A surface crowded with lysine and arginine poses a problem for recognition: its long, charged side chains are flexible and well hydrated, and a binder must repay the cost of holding them still and displacing their water. At this site on bacterial small ribosomal subunit protein uS17, such residues lay among aromatic and aliphatic ones along an exposed strand and its neighboring loops.

Target sequence: MAIIGNKNIKELIGEVISDKTDKTCVVLVKSVKIHPIYRKRFIVRKKYYVHDEQNIAKIGENVKFREIKPISKLKKWALVEIIK

Starting minibinder, 87 residues: SLRRIGYEVRDELRELRGGRYDRVREEDGVTLRFRFDRNEGRLIIDLYTDEGDEEIYEVRDVTDIEDVVEIHLFLVDMIDERLRRHQ

This is the structural model for those sequences.
Amino acid sequence: MAIIGNKNIKELIGEVISDKTDKTCVVLVKSVKIHPIYRKRFIVRKKYYVHDEQNIAKIGENVKFREIKPISKLKKWALVEIIK
Amino acid sequence: SLRRIGYEVRDELRELRGGRYDRVREEDGVTLRFRFDRNEGRLIIDLYTDEGDEEIYEVRDVTDIEDVVEIHLFLVDMIDERLRRHQ
Repeated sequence: MAIIGNKNIKELIGEVISDKTDKTCVVLVKSVKIHPIYRKRFIVRKKYYVHDEQNIAKIGENVKFREIKPISKLKKWALVEIIK
Repeated sequence: SLRRIGYEVRDELRELRGGRYDRVREEDGVTLRFRFDRNEGRLIIDLYTDEGDEEIYEVRDVTDIEDVVEIHLFLVDMIDERLRRHQ
């Protein structure tokens, strides 16, 4: 049973689009949704600033990351693993 | 609120004479950039907040202006609901 509004740890998967900042990678999460007027698919892209302590994420890789207590205003996420 | 901004942009989209729409609106720590390119059939809304959100909502292959308006209003409503839930 899914927990409504009470998921303890939110995990997301996305593609690394920048790895130039020390201990931070920028991850793009892409979702496809269908408009209720049943005519169009649309794409939502969200950028996440993900803490990467070991600087292991590289541009083009798919990564799993999770919500954490904020390290800074923009860094509320940490790298979990790189997905092959 | 964002609904009022949404309706104002809707009206501007309906009156669009050129091939492009690009307008930025700001309210209460939220910045929205609304873009539509008629030739490419691309409708884009960028969301930025003082809390660090950066989100891009994109629809492709939309050229009928009434579809553009309906999708635009749907996206604005989705963003508005998302922001209210955060608060």

All structures here were predicted, and each verdict on binding was computed from them rather than measured.

In the starting model, the binder's strand 4 paired with the target through backbone hydrogen bonds to Ile43, Arg45 and Lys47, while helix 2 covered target His35, Pro36, Lys40 and Phe42. Each trial was made from, and compared with, the best design up to that point, called the parent sequence.

## Trial 1: D50P

D50P, in the loop before strand 4, left the ranking about the same and was not kept. Binder Asp50 had hydrogen-bonded to target Lys73 through its backbone, and proline preserved that bond, suggesting that the acidic side chain contributed little.

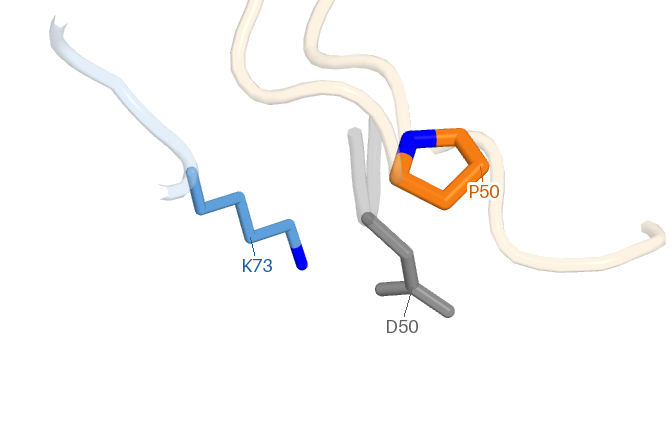
D50P beside target Lys73, with the old side chain in gray, the new one in orange and target residues in blue. These views use one predicted model apiece and draw its polar contacts as dashes; the description keeps to bonds found in a majority of the models.

## Trial 2: G52V/E54W

The strand 4 pair G52V/E54W was disfavored by the calculation. Binder Gly52 had only grazed target Leu74, but Glu54 had formed a salt bridge with Lys47 and a hydrogen bond to Tyr49. The variant could not be placed reliably on the target. Lost charge pairing and added bulk were both plausible causes.

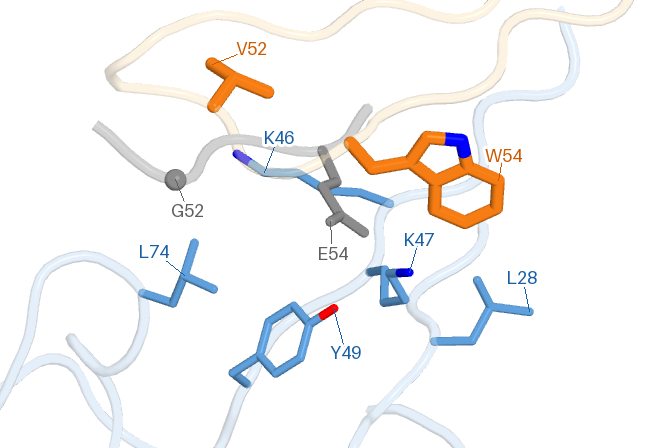
G52V/E54W with target Leu28, Lys46, Lys47, Tyr49 and Leu74.

## Trial 3: E58D/R60W

Further along strand 4, E58D/R60W ranked worse than the parent sequence. Target Arg45 had formed a salt bridge with binder Glu58 while lying near the like charge of binder Arg60. No dependable pose emerged, but the shorter reach of aspartate or the bulk of tryptophan may have outweighed any relief from repulsion.

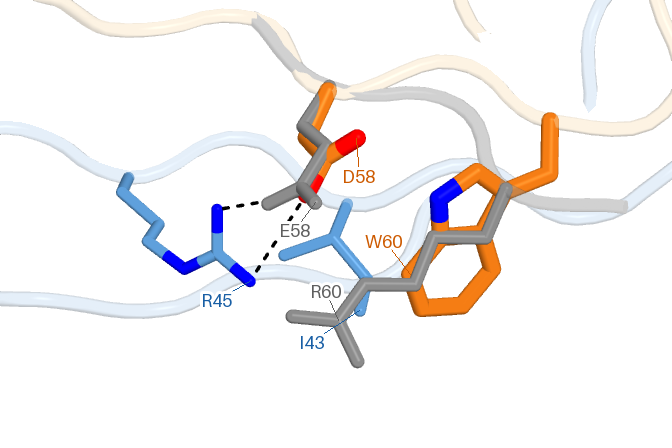
E58D/R60W with target Ile43 and Arg45.

## Trial 4: E55Y

The change E55Y was expected to reduce affinity. Binder Glu55, on strand 4, had rested against target Lys46, and with tyrosine the arrangement of the complex became uncertain. Even without a salt bridge, an acid beside that lysine may have supplied attraction that a neutral ring could not.

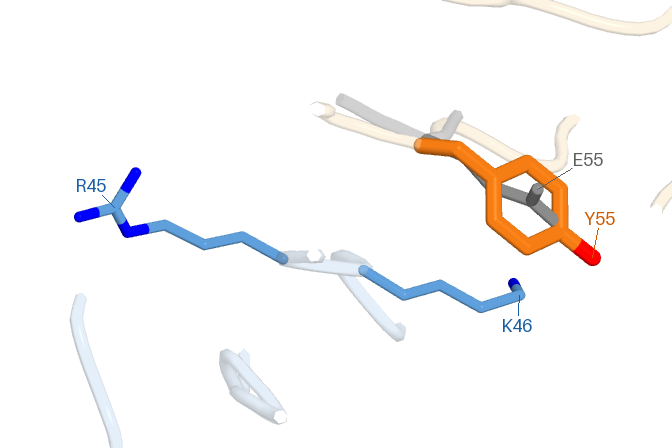
E55Y near target Arg45 and Lys46.

## Trial 5: I71V

The calculation was essentially indifferent to I71V in helix 2. Isoleucine had leaned on target Lys40, whereas the smaller valine met Tyr38. Elsewhere, binder Asp53 gained a salt bridge with target Lys46, and binder Asp67 a hydrogen bond to Tyr38. These contacts brought no clear net benefit, and the parent sequence stood.

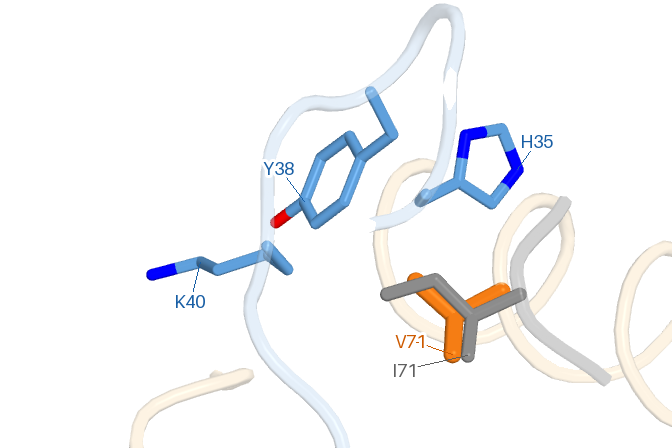
I71V among target His35, Tyr38 and Lys40.

## Trial 6: G52E/E55Q

G52E/E55Q, both on strand 4, ranked far worse. One change put a side chain where binder Gly52 had skimmed target Leu74, and the other removed the charge beside target Lys46. The prediction gave no trustworthy complex, and neither change could be singled out. Since net charge was preserved, the placement of the acid or the loss of glycine probably mattered.

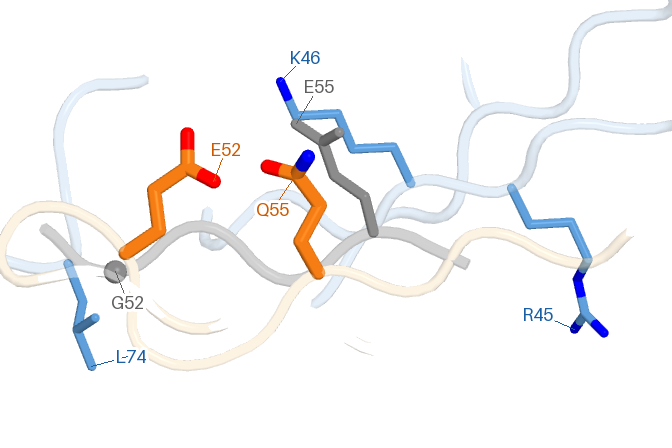
G52E/E55Q with target Arg45, Lys46 and Leu74.

## Trial 7: Y57F

Y57F made little difference to predicted affinity and was not carried forward. Either ring on strand 4 lay against target Val44, so the hydroxyl appeared dispensable. Binder Asp67, Ile71 and Met78 gained contacts with target Tyr38, Phe42 and Lys33, respectively, while binder Glu54 lost its hydrogen bond to Tyr49.

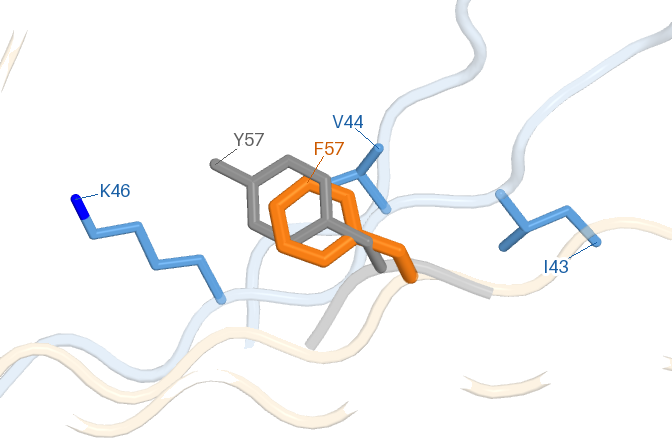
Y57F with target Ile43, Val44 and Lys46.

## Trial 8: E54Q/E58Y

The calculation disfavored E54Q/E58Y. These strand 4 glutamates had formed salt bridges with target Lys47 and Arg45, and both replacements were neutral. The variant had no well-defined pose, but losing the charges offered a likely explanation, consistent with the earlier trials that changed either position.

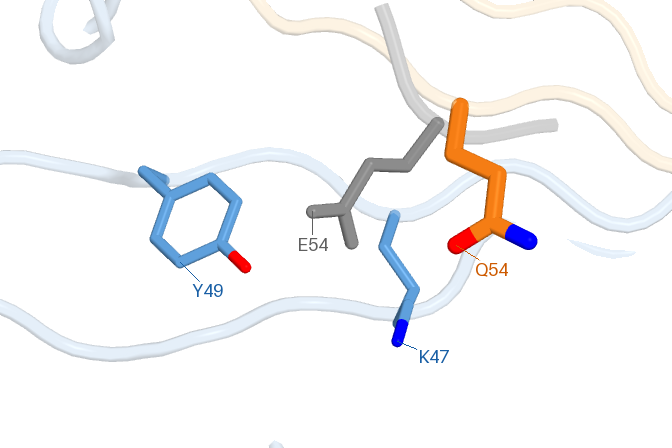
The E54Q change beside target Lys47 and Tyr49.

## Trial 9: E51Y/L75I

With E51Y/L75I the design ranked about level with the parent sequence, which was retained. Binder Tyr51 kept the loop's backbone hydrogen bond to target Lys76, and Ile75 in helix 2 met Phe42 as leucine had. Binder Met78 also reached target Lys33. Neither original contact seemed to require the exact side chain.

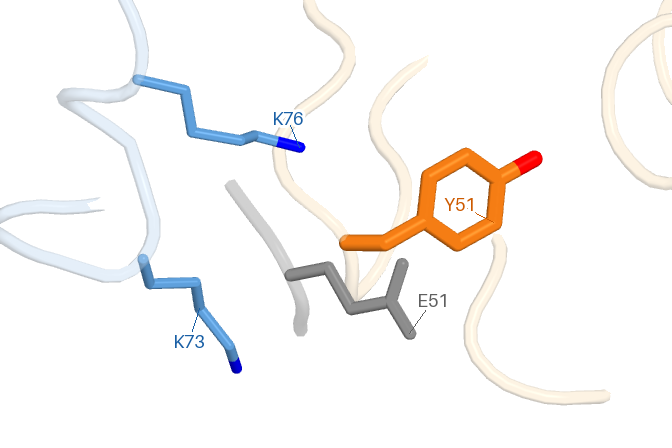
The E51Y change near target Lys73 and Lys76.

## Trial 10: E51K

The charge reversal E51K was neither favored nor disfavored, and was set aside. The loop's backbone bond to target Lys76 disappeared, leaving binder Lys51 in only glancing contact with Lys73. Tolerance of a positive charge here suggested that the position was peripheral.

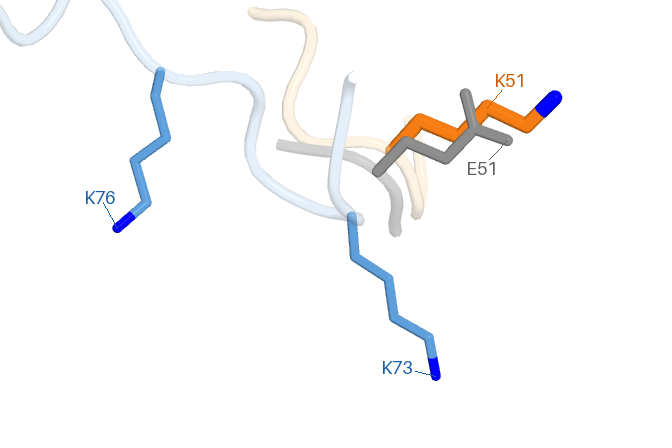
E51K with target Lys73 and Lys76.

## Trial 11: I56E

I56E, in the middle of strand 4, was favored by the calculation and entered the parent sequence. Isoleucine had lain against target Arg45. Glutamate kept the backbone hydrogen bond to that residue and added a salt bridge, probably a better match for its guanidinium group. Meanwhile, target Phe42 gained contact with binder Ile71 and lost it with Met78.

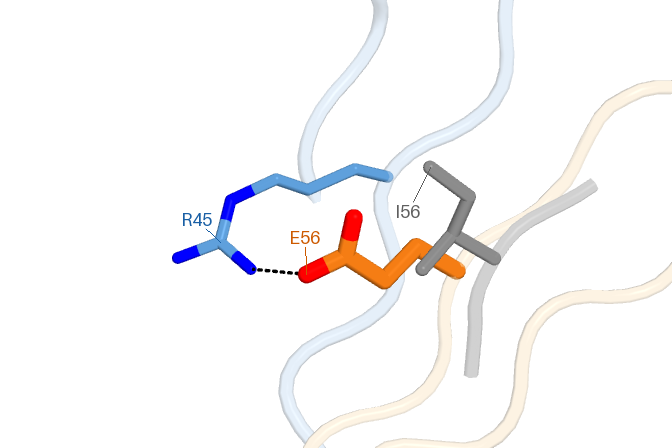
I56E beside target Arg45.

## Trial 12: D67E

In helix 2, D67E was expected to enhance affinity and was carried forward with I56E. Binder Asp67 had scarcely reached target Tyr38 and Lys40. Glutamate settled against the ring and formed a salt bridge with the lysine, so one extra methylene apparently brought the same charge within range. Binder Ile71 traded its contact with target Phe42 for one with Lys40.

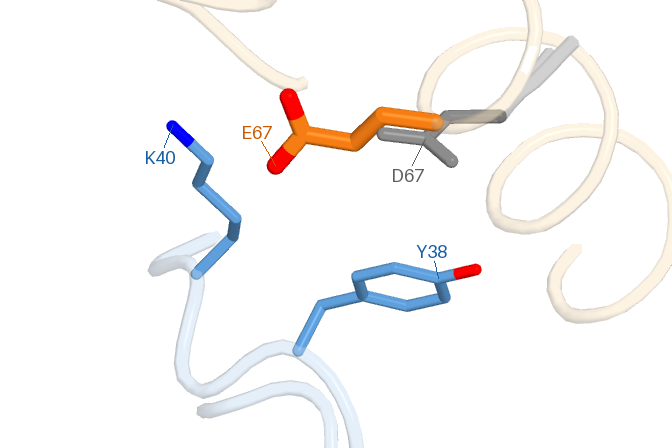
D67E with target Tyr38 and Lys40.

## Trial 13: G52V

Made alone, G52V was strongly disfavored. Binder Gly52 had brushed target Leu74, and valine made equally slight contact with Lys46. The backbone bond from binder Asp50 to target Lys73 was lost, and binder Ile71 shifted from Lys40 to Phe42. Valine's own contacts did not explain so large an effect. Glycine may have allowed a backbone shape needed at the start of strand 4, which would fit all the variants that replaced it.

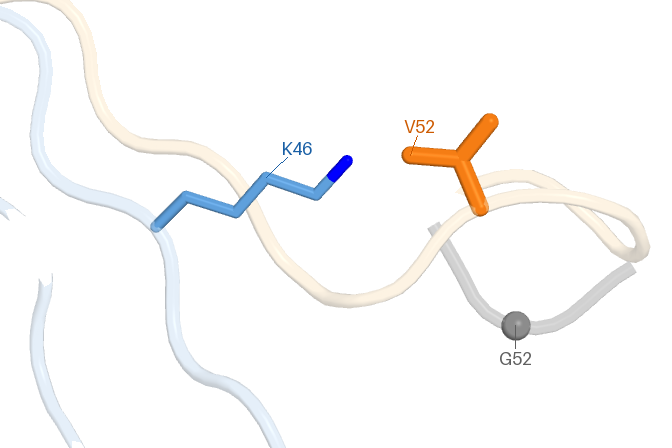
G52V near target Lys46, with the old binder laid onto the new pose.

## Trial 14: I71M/L75I

The helix 2 pair I71M/L75I ranked better, and both changes joined the parent sequence. Binder Ile71 had touched target His35, Tyr38 and Lys40, whereas methionine touched His35, Lys40 and Phe42. Ile75 maintained the contact with Phe42, which binder Tyr57 now also reached, and binder Met78 met target Lys33. Flexible methionine may have improved the fit around the phenyl ring, but neither change was tested alone.

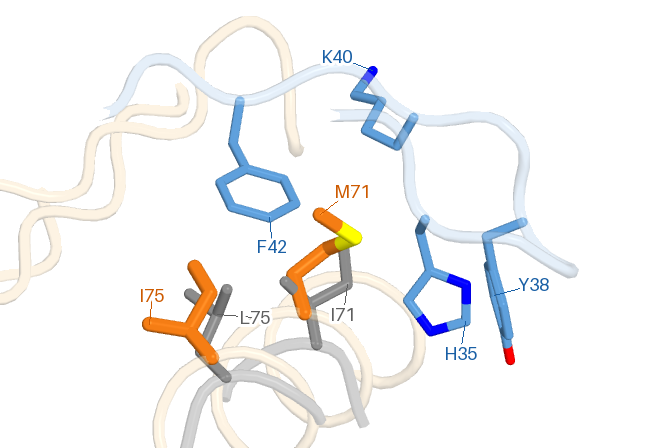
I71M/L75I among target His35, Tyr38, Lys40 and Phe42.

## Trial 15: D61H

Predicted affinity was about unchanged by D61H, in the loop after strand 4, and aspartate was retained. Both residues hydrogen-bonded to target Lys40 through the backbone, which probably explained why the side chain could be exchanged.

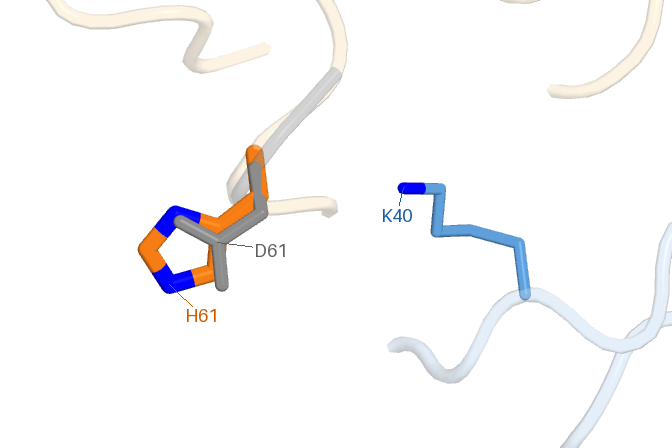
D61H beside target Lys40.

## Trial 16: E70A

E70A in helix 2 ranked much like the parent sequence and was not adopted. Binder Glu70 had rested on target His35 and Tyr38 and hydrogen-bonded to the histidine. Alanine kept only the Tyr38 contact, while binder Glu51 regained its backbone bond to target Lys76. The histidine contact was perhaps worth little, or its loss was offset.

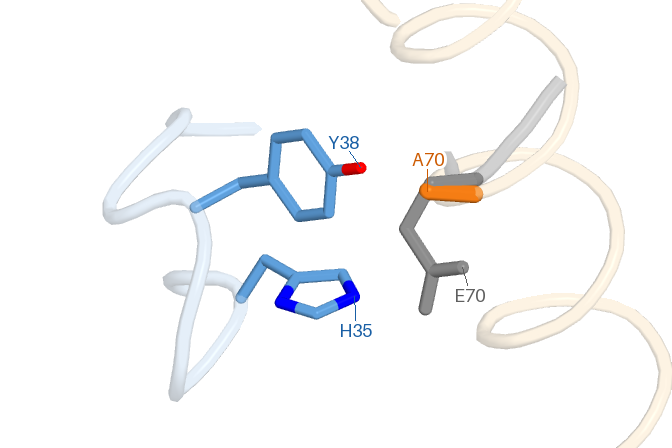
E70A with target His35 and Tyr38.

## The resulting design and the site's preferences

The best design overall carried I56E/D67E/I71M/L75I. It ranked far better than the start, and its interface was predicted with confidence.

Final sequence: SLRRIGYEVRDELRELRGGRYDRVREEDGVTLRFRFDRNEGRLIIDLYTDEGDEEEYEVRDVTDIEEVVEMHLFIVDMIDERLRRHQ

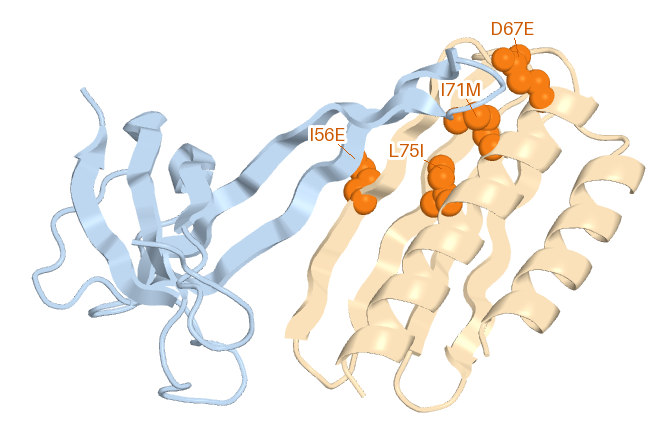
The whole final complex, with the target in pale blue, the binder in pale orange and the side chains that differ from the start as orange spheres.

The predictions favored a binder strand that paired with the target's backbone while offering acids to its basic side chains: Glu54 for target Lys47, Glu55 beside Lys46, and Glu56 and Glu58 for Arg45. The evidence was direct at positions 55 and 56, but came only from paired changes at 54 and 58. On helix 2, position 67 was best served by an acid long enough to reach target Lys40.

Beside these charges, the favored design surrounded target Phe42 with aromatic and nonpolar side chains from Tyr57, Val59, Met71, Phe74, Ile75 and Met78. Loop positions 50, 51 and 61, whose bonds came from the backbone, tolerated the replacements tried, as did position 70.

The predictions argued against exchanging the strand's glutamates for neutral or bulky residues, and most strongly against replacing Gly52, even though that residue made almost no contact with the target.